# Mutating a nanobody against L-threonylcarbamoyladenylate synthase

The binder covers a helix, the loop after it and neighboring stretches of L-threonylcarbamoyladenylate synthase from a Deltaproteobacteria bacterium. This surface mixes small nonpolar side chains with charged ones and exposed backbone.

Target: MSACRGRSRLRATTEAAVAALAAGELVVFPTETVYGLGADALSEDAVARLVAVRGREPEKPILVLVAGLAMAETVAAEIPPPARRLAERFWPGPLTLVLAARDRLPAALTAGSGTIGVRVPGHPVAAAVVTGLGRPVTAPSANPPRGTPPRRVEEARATFGDGVAVYLDGGELPGGASTVAVLEEGRVRVLRTGPVSEQALRRALEGD

Starting nanobody: EVQLVESGGGLVQAGGSLRLSCVASGITLSKNVLAWYRQPPGNERDWVATIYRDLISYADSVKGRFTVSRDNAKNTLYLQMNSLEPEDTATYYCWDFNSAIWGQGTLVTVSS

In silico complex, binder last:
Amino acid sequence: MSACRGRSRLRATTEAAVAALAAGELVVFPTETVYGLGADALSEDAVARLVAVRGREPEKPILVLVAGLAMAETVAAEIPPPARRLAERFWPGPLTLVLAARDRLPAALTAGSGTIGVRVPGHPVAAAVVTGLGRPVTAPSANPPRGTPPRRVEEARATFGDGVAVYLDGGELPGGASTVAVLEEGRVRVLRTGPVSEQALRRALEGD
Amino acid sequence: EVQLVESGGGLVQAGGSLRLSCVASGITLSKNVLAWYRQPPGNERDWVATIYRDLISYADSVKGRFTVSRDNAKNTLYLQMNSLEPEDTATYYCWDFNSAIWGQGTLVTVSS
């Protein structure tokens, strides 16, 4: 009778991942580029667990995924009109916007910078996880510091084992990283190159 | 004012052991996310280990040889280093993720 309760969550669903996140546990999930390591971004304990399980480069902020601009406002102190325009054009998609952070976020998200990276993910599994939780979800790549970001879920499982409650398998991912951009005086500056080009960002700010 | 002070470094022969300490003042370490990093000569700082409550993780290069622990009464983080190798030669730092504060570092030299 009781032996059946030991069954592993090897065949995970989005619902299982959302339940794990809501319980303060970690999940691995696919994104447009690589597998991400997810925690409830508004939970001090969950973010601390993520840092402890993954390891983290010192002073490096952790980006978060949101379901839309309304949820982005729970982590960003302000989303000025140029940032809203970029978000409306490129989200969902592989663009991370660096925005002024709200007070009282878990300290590791901002790492003392006063800013936070925010993205609405284009991958349907990542989107379903964020929407299902109803709160922002962290998404650093699911590897230890200086490790290779995983393109297959098995790589993340080999690294983190039981430190992660749910692994969502989205198959082999293409690799790479999102474009990271910040707005300075209404002008865009690209901090990391990615699929959304600097030219596309500039045109979006100059057009209607 | 938050301070982290590392100590316990020194010269040791390969195969030997050292115990590093990181004493905190101005914060209480028992609830914080703490880490050890090391910087080999002429290189960037590398992650060594992280501790949060009973969750501990180690870099692959130190697993099985290094152990992190904490003494809450002394507000001190420890790094027990066994089976030391010349590649472990570095300045070792502790880091508090909650306050974003580094210690000053303590030098470990492992001779062959």
């Amino acid at each position: 009778m009781s032996a059946c309760r030991g069954r592993s969550r090897l065949r995970a669903t989005t619902e299982a991942a959302v339940a794990a996140l809501a319980a303060g546990e970690l999940v691995v999930f696919p994104t447009e580029t690589v597998y991400g390591l997810g925690a409830d971004a508004l939970s001090e304990d969950a973010v601390a667990r993520l840092v402890a399980v993954r390891g983290r480069e010192p002073e490096k902020p952790i980006l978060v995924l949101v379901a839309g601009l309304a949820m982005a406002e729970t982590v960003a102190a302000e989303i000025p009109p140029p940032a809203r325009r970029l978000a409306e054009r490129f989200w969902p998609g592989p663009l991370t916007l660096v925005l002024a952070a709200r007070d009282r976020l878990p300290a590791a998200l901002t790492a003392g910078s006063g800013t936070i990276g925010v993205r609405v993910p284009g991958h349907p599994v990542a989107a379903a996880v964020v929407t299902g939780l109803g709160r922002p979800v962290t998404a650093p790549s699911a590897n230890p510091p200086r490790g290779t970001p995983p393109r297959r879920v098995e790589e993340a499982r080999a690294t983190f084992g039981d430190g992660v409650a749910v692994y969502l398998d989205g198959g082999e991912l293409p690799g790479g990283a999102s474009t990271v951009a910040v707005l300075e005086e209404g002008r865009v500056r690209v901090l990391r190159t990615g699929p959304v080009s600097e030219q596309a960002l500039r045109r979006a700010l100059e057009g209607d | 004012e938050v301070q982290l002070v590392e100590s316990g470094g020194g010269l040791v022969q390969a195969g030997g052991s050292l115990r590093l300490s990181c004493v905190a003042s101005g914060i209480t370490l028992s609830k914080n996310v703490l880490a050890w990093y090391r910087q080999p000569p002429g290189n960037e700082r590398d992650w060594v280990a992280t501790i949060y409550r009973d969750l501990i993780s180690y870099a692959d290069s130190v697993k099985g040889r290094f152990t992190v622990s904490r003494d809450n009464a002394k507000n001190t983080l420890y790094l027990q280093m066994n089976s030391l190798e010349p590649e472990d030669t570095a300045t070792y730092y502790c880091w508090d993720f909650n306050s974003a504060i580094w210690g000053q570092g303590t030098l470990v030299t492992v001779s062959s």

All structures and outcomes here come from computation, not from experiment. Numbering is sequential along each chain rather than by an antibody scheme. Each mutant is made from, and compared with, the best design so far, and every mutation is in the binder.

## N to M at position 98

N98, in CDR3, only grazes target E44 and A107. What does a longer, nonpolar side chain do here?

Result: Computed binding drops sharply, and no reliable pose emerges. Such faint contacts do not explain the loss.

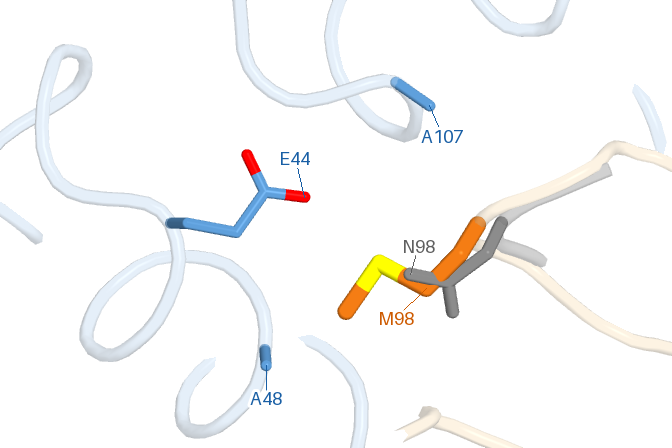
N to M at position 98 near target E44, A48 and A107, with the old side chain gray, the new one orange and target residues blue. Each close-up shows one of several predicted models, with close polar atoms joined by dashes; only those that persist from model to model count as bonds in the text.

## Y to R at position 52, S to K at position 57

In CDR2, Y52 hydrogen-bonds to target D45 and rests against D45, A48 and R49, while S57 hydrogen-bonds to the backbone of target A52. How do positive charges fare?

Result: The mutant is a far poorer predicted binder, with no trustworthy placement. Repulsion from target R49 may contribute, but the mutations cannot be separated.

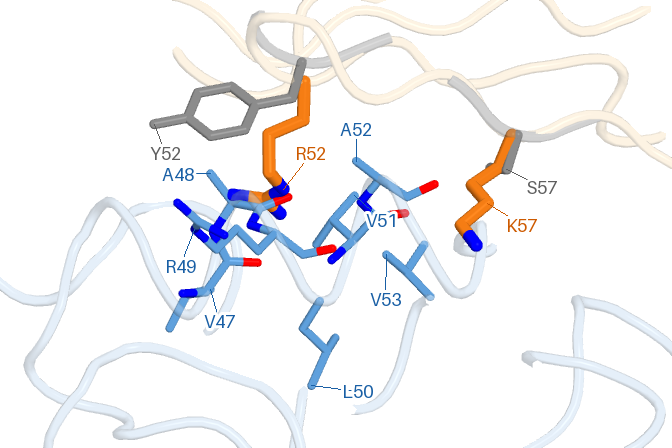
Y to R at position 52 and S to K at position 57, overlaid on the earlier pose near target A48, R49 and A52.

## Y to S at position 52, F to L at position 97

Y52 lies along the target helix, and F97, in CDR3, leans on target V51 and R56. What happens without these rings?

Result: The pair is predicted to destabilize the complex greatly, leaving the pose uncertain. Smaller side chains probably cover less of the target.

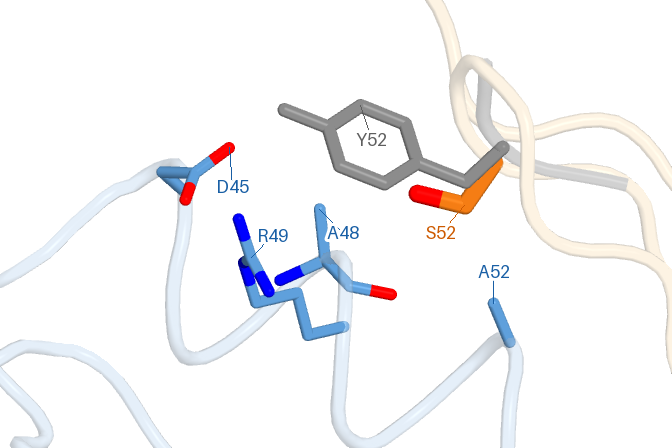
Y to S at position 52, overlaid on the earlier pose near target D45, A48, R49 and A52.

## T to I at position 28, A to R at position 100

Neither T28, in CDR1, nor A100, in CDR3, touches the target consistently. Does changing them matter?

Result: Computed binding rises greatly, and this becomes the best design so far. I28 makes no steady contact, but R100 hydrogen-bonds to the backbone of target P58 and A111 and lies against A111 and G112. Binder W95 and W102 lose contact with target E59. Arginine's reach is the likelier cause, though this mutant does not isolate it.

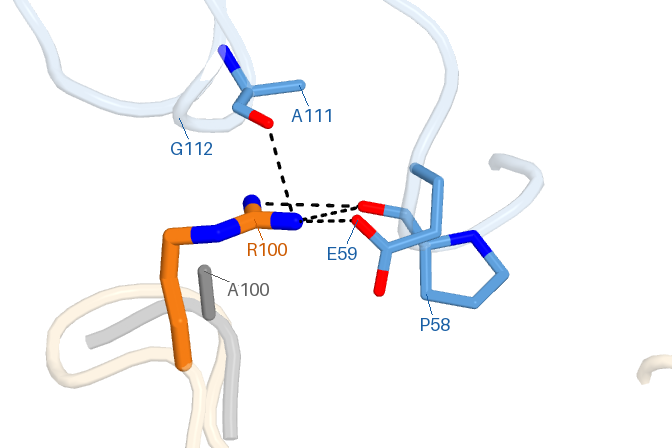
A to R at position 100 beside target P58, E59, A111 and G112.

## L to K at position 55, S to T at position 57

In CDR2, L55 touches target R49, while S57 bonds to the target's A52 backbone and touches V53. How do lysine and threonine compare?

Result: The mutant underperforms badly in silico and lacks a dependable pose. Lysine may repel target R49, or threonine may crowd the helix.

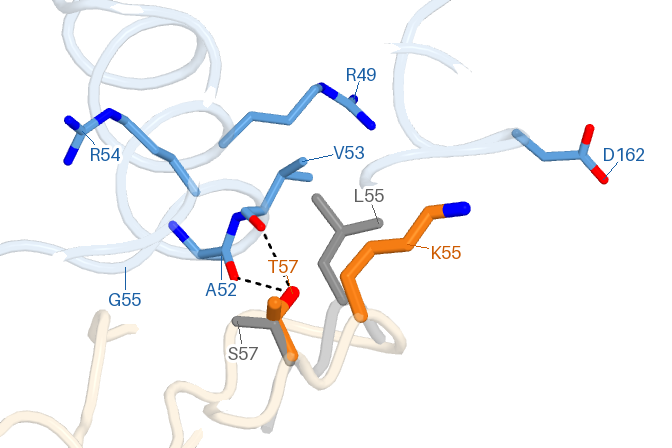
L to K at position 55 and S to T at position 57 near target R49, A52 and V53.

## R to K at position 53, L to I at position 55

R53, in CDR2, forms a salt bridge with target D45, and L55 rests on target R49. What follows from these conservative swaps?

Result: This is a better predicted binder, and both mutations are kept. K53 preserves the salt bridge, while I55 touches target R49, A52 and V53. The broader nonpolar contact may help, but either mutation could be responsible.

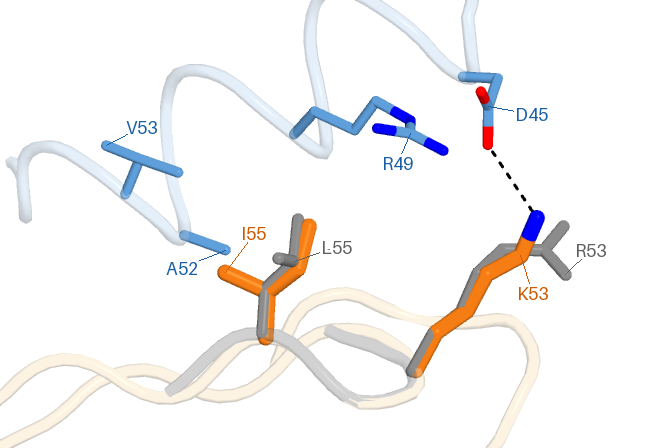
R to K at position 53 and L to I at position 55 beside target D45, R49, A52 and V53.

## R to W at position 100

R100 bonds to the backbone of target P58 and A111 and covers A111 and G112. What is the effect of a large ring?

Result: Computed binding falls steeply. W100 still covers those residues but loses the hydrogen bonds, suggesting that bulk cannot replace arginine's donor groups. A new bond from binder S57 to the target's V53 backbone does not compensate.

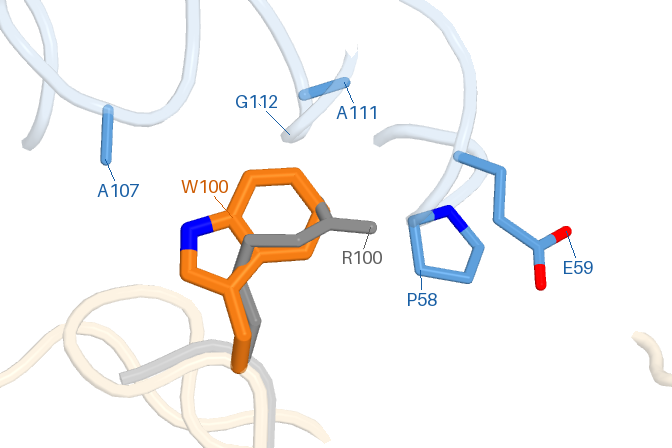
R to W at position 100 near target P58, A111 and G112.

## F to M at position 97, R to V at position 100

F97 contacts target V51 and R56, and R100 reaches the target backbone at P58 and A111. How does an aliphatic pair perform?

Result: It underperforms in silico. M97 settles against target A48, V51 and A108, but V100 merely brushes A107. Binder E44 also loses a salt bridge to target R146. The missing arginine probably contributes.

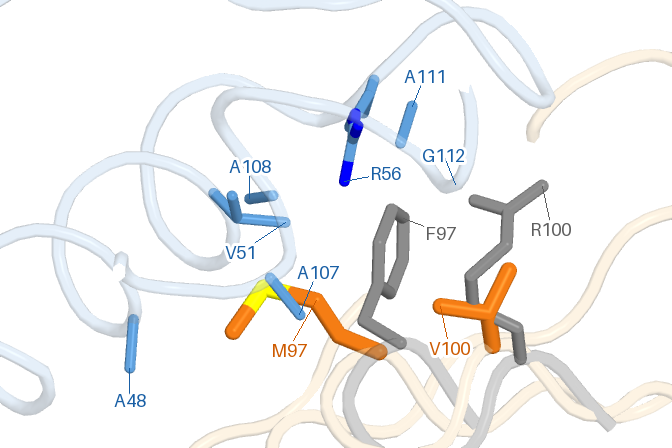
F to M at position 97 and R to V at position 100 near target V51, R56, A108 and A111.

## Y to H at position 52, F to L at position 97

Y52 bonds to target D45, and F97 meets target V51 and R56. What do a smaller ring and a leucine bring?

Result: Predicted binding is much weaker, with no credible pose. Histidine may be too short to reach D45, though leucine could share the blame.

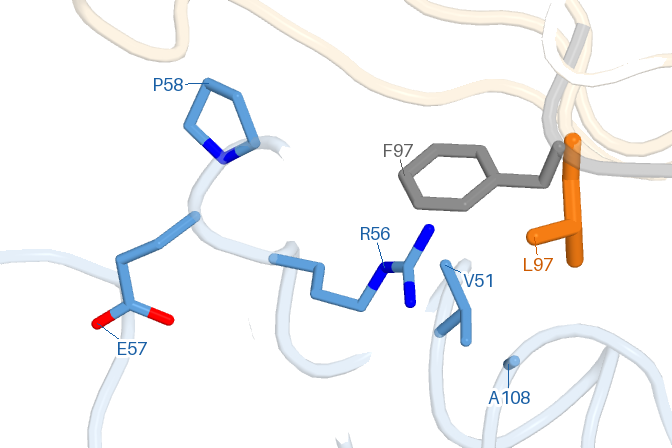
F to L at position 97 near target V51, R56 and A108.

## F to T at position 97

F97 spans target V51 and R56. How does a small polar residue fare there?

Result: Threonine is predicted to destabilize the complex strongly. It has no lasting target contact, so it apparently gives up the ring's packing for nothing in return.

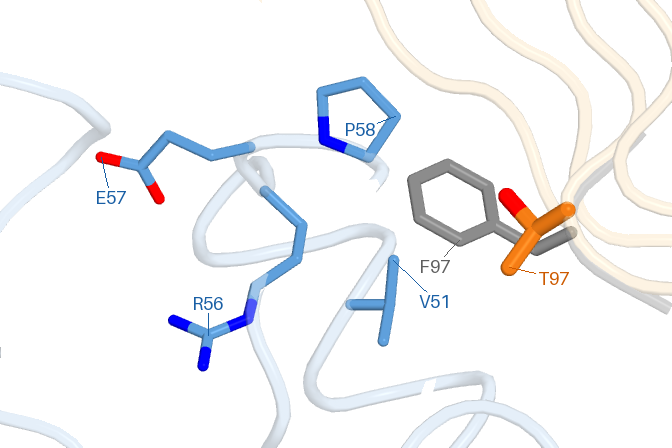
F to T at position 97 near target V51 and R56.

## Y to Q at position 52

Y52 combines a hydrogen bond to target D45 with packing along the helix. What changes with glutamine, another hydrogen-bond donor?

Result: Computed binding goes far down, and the placement becomes unreliable. This single mutation suggests that tyrosine's flat ring and reach matter beyond polarity alone.

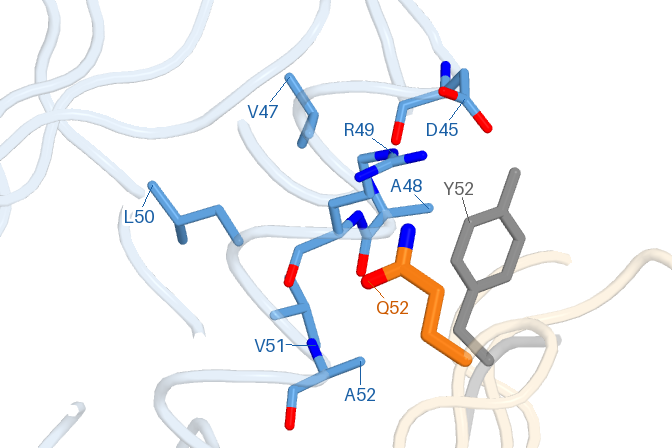
Y to Q at position 52, overlaid on the earlier pose near target D45, A48 and R49.

## V to I at position 33, Y to T at position 52

V33, in CDR1, sits against target A48 and V51, while Y52 covers target D45, A48 and R49. What if one grows and the other shrinks?

Result: The mutant is a much poorer predicted binder, without a convincing pose. Losing tyrosine may suffice to explain this, so isoleucine's effect remains unknown.

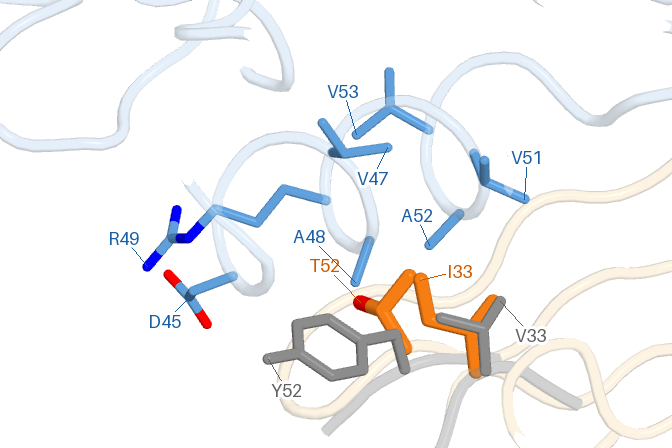
V to I at position 33 and Y to T at position 52, overlaid on the earlier pose near target D45, A48 and V51.

## F to S at position 97

F97 lies against target V51 and R56. What does serine do in its place?

Result: It underperforms by a wide margin in silico. S97 only skims target A107, and binder T50 loses touch with target V51. Like threonine, serine seems to leave this patch unengaged.

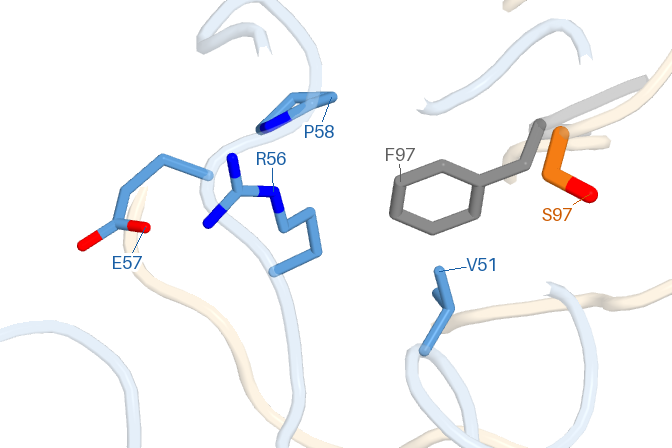
F to S at position 97 near target V51 and R56.

## S to A at position 57, R to G at position 100

S57 bonds to the backbone of target A52, and R100 to that of target P58 and A111. What comes of trimming both?

Result: The complex is predicted to be far less stable. A57 still touches target V53 but cannot form serine's bond, and G100 has no steady contact. Either loss could account for the drop.

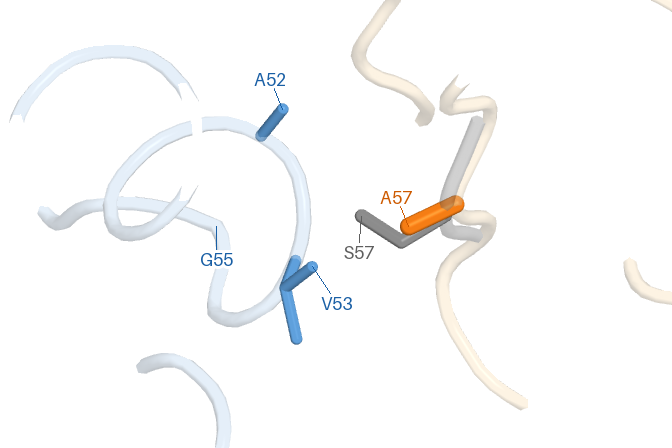
S to A at position 57 beside target A52, V53 and G55.

## F to D at position 97

F97 offers a nonpolar face to target V51 and R56. How does a negative charge compare?

Result: Computed binding goes up, and this becomes the best design so far. D97 forms a salt bridge with target R56, which apparently outweighs the lost packing, including that of binder T50 on target V51. Binder R100 now lies near the like-charged R56, and aspartate may ease that repulsion.

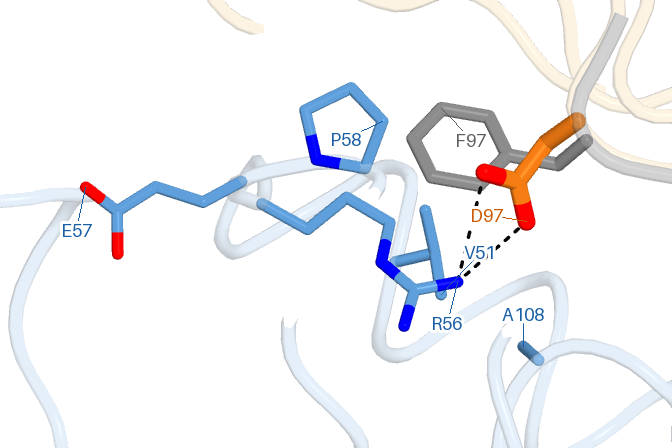
F to D at position 97 beside target V51 and R56.

## D to I at position 97, R to K at position 100

D97 pairs with target R56, and R100 bonds to the target backbone at P58 and A111. What do isoleucine and lysine make of these sites?

Result: The mutant is a far poorer predicted binder. I97 touches target V51 and A108, and K100 only G112. The salt bridge and arginine's hydrogen bonds vanish together, and both losses probably count.

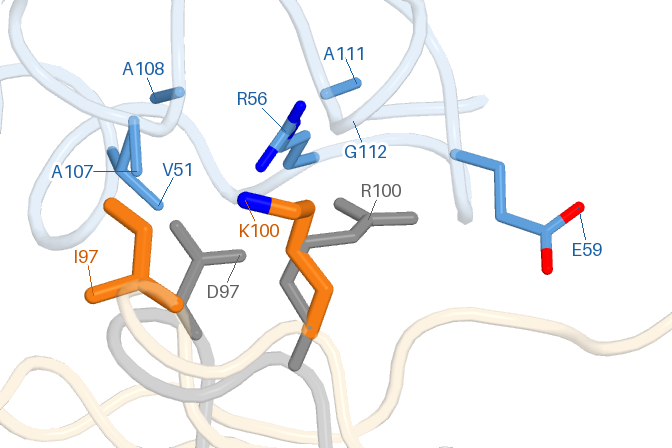
D to I at position 97 and R to K at position 100 near target V51, R56, A108 and G112.

## D to Q at position 97

D97 forms a salt bridge with target R56. How does a neutral amide perform?

Result: Glutamine is predicted to destabilize the complex. It packs against target V51 and A108, and binder R100 no longer sits close to target R56, yet neither change seems to repay the lost salt bridge.

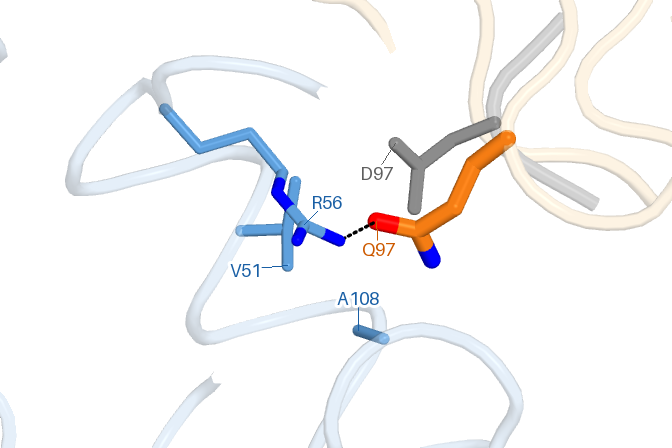
D to Q at position 97 near target V51, R56 and A108.

## D to H at position 97, R to T at position 100

D97 engages target R56, while R100 holds the target backbone at P58 and A111. What happens with histidine and threonine?

Result: Computed binding declines sharply. H97 only brushes target V51, R56, A107 and A108, and T100 grazes A111 and G112. CDR3 has probably lost its polar anchors.

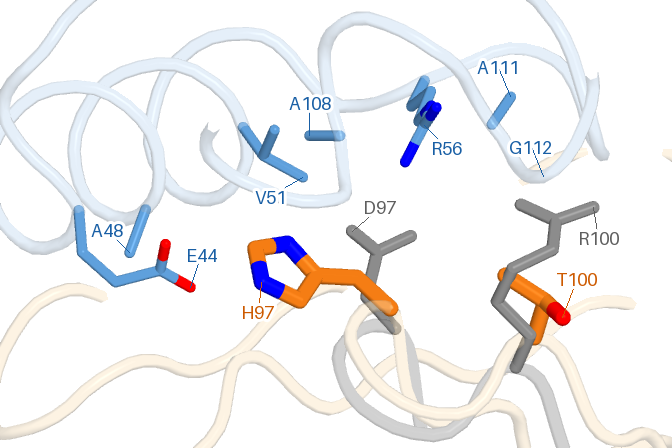
D to H at position 97 and R to T at position 100 near target R56, A108, A111 and G112.

## The resulting design

The best design overall carries I28, K53, I55, D97 and R100. It is a far better predicted binder than the start, and its interface is modelled with confidence.

Final nanobody: EVQLVESGGGLVQAGGSLRLSCVASGIILSKNVLAWYRQPPGNERDWVATIYKDIISYADSVKGRFTVSRDNAKNTLYLQMNSLEPEDTATYYCWDDNSRIWGQGTLVTVSS

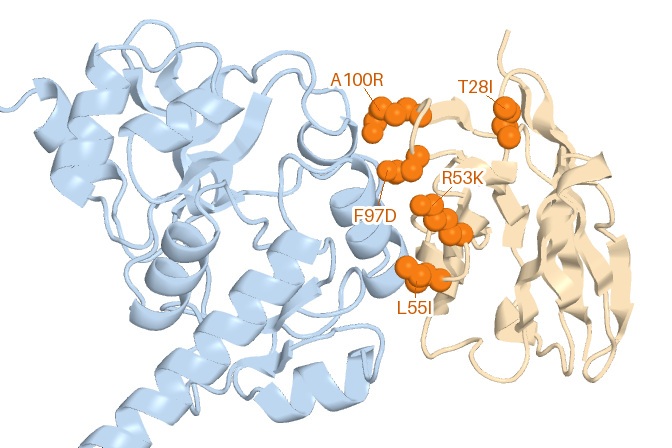
The whole final complex, with the target pale blue, the binder pale orange and side chains that differ from the start as orange spheres.

## What this target wants from a binder

Along the target helix, the predictions favor tyrosine at binder position 52, a positive residue at 53 facing target D45, a branched nonpolar residue at 55, and serine at 57 for the target's A52 backbone. The evidence for 53, 55 and 57 comes only from paired mutations.

In CDR3, they favor aspartate at 97 to pair with target R56, with phenylalanine a weaker option, and arginine at 100 to reach the backbone of target P58 and A111.

The framework, never mutated here, completes the modelled interface. Binder Y37, W95 and W102 meet target P58, binder W47 covers target G55 and P145, and binder R45 and D46 engage target R146.

The predictions argue against replacing Y52 or R100, small neutral residues at 97 and methionine at 98. Less certainly, they disfavor lysine at 55 or 57.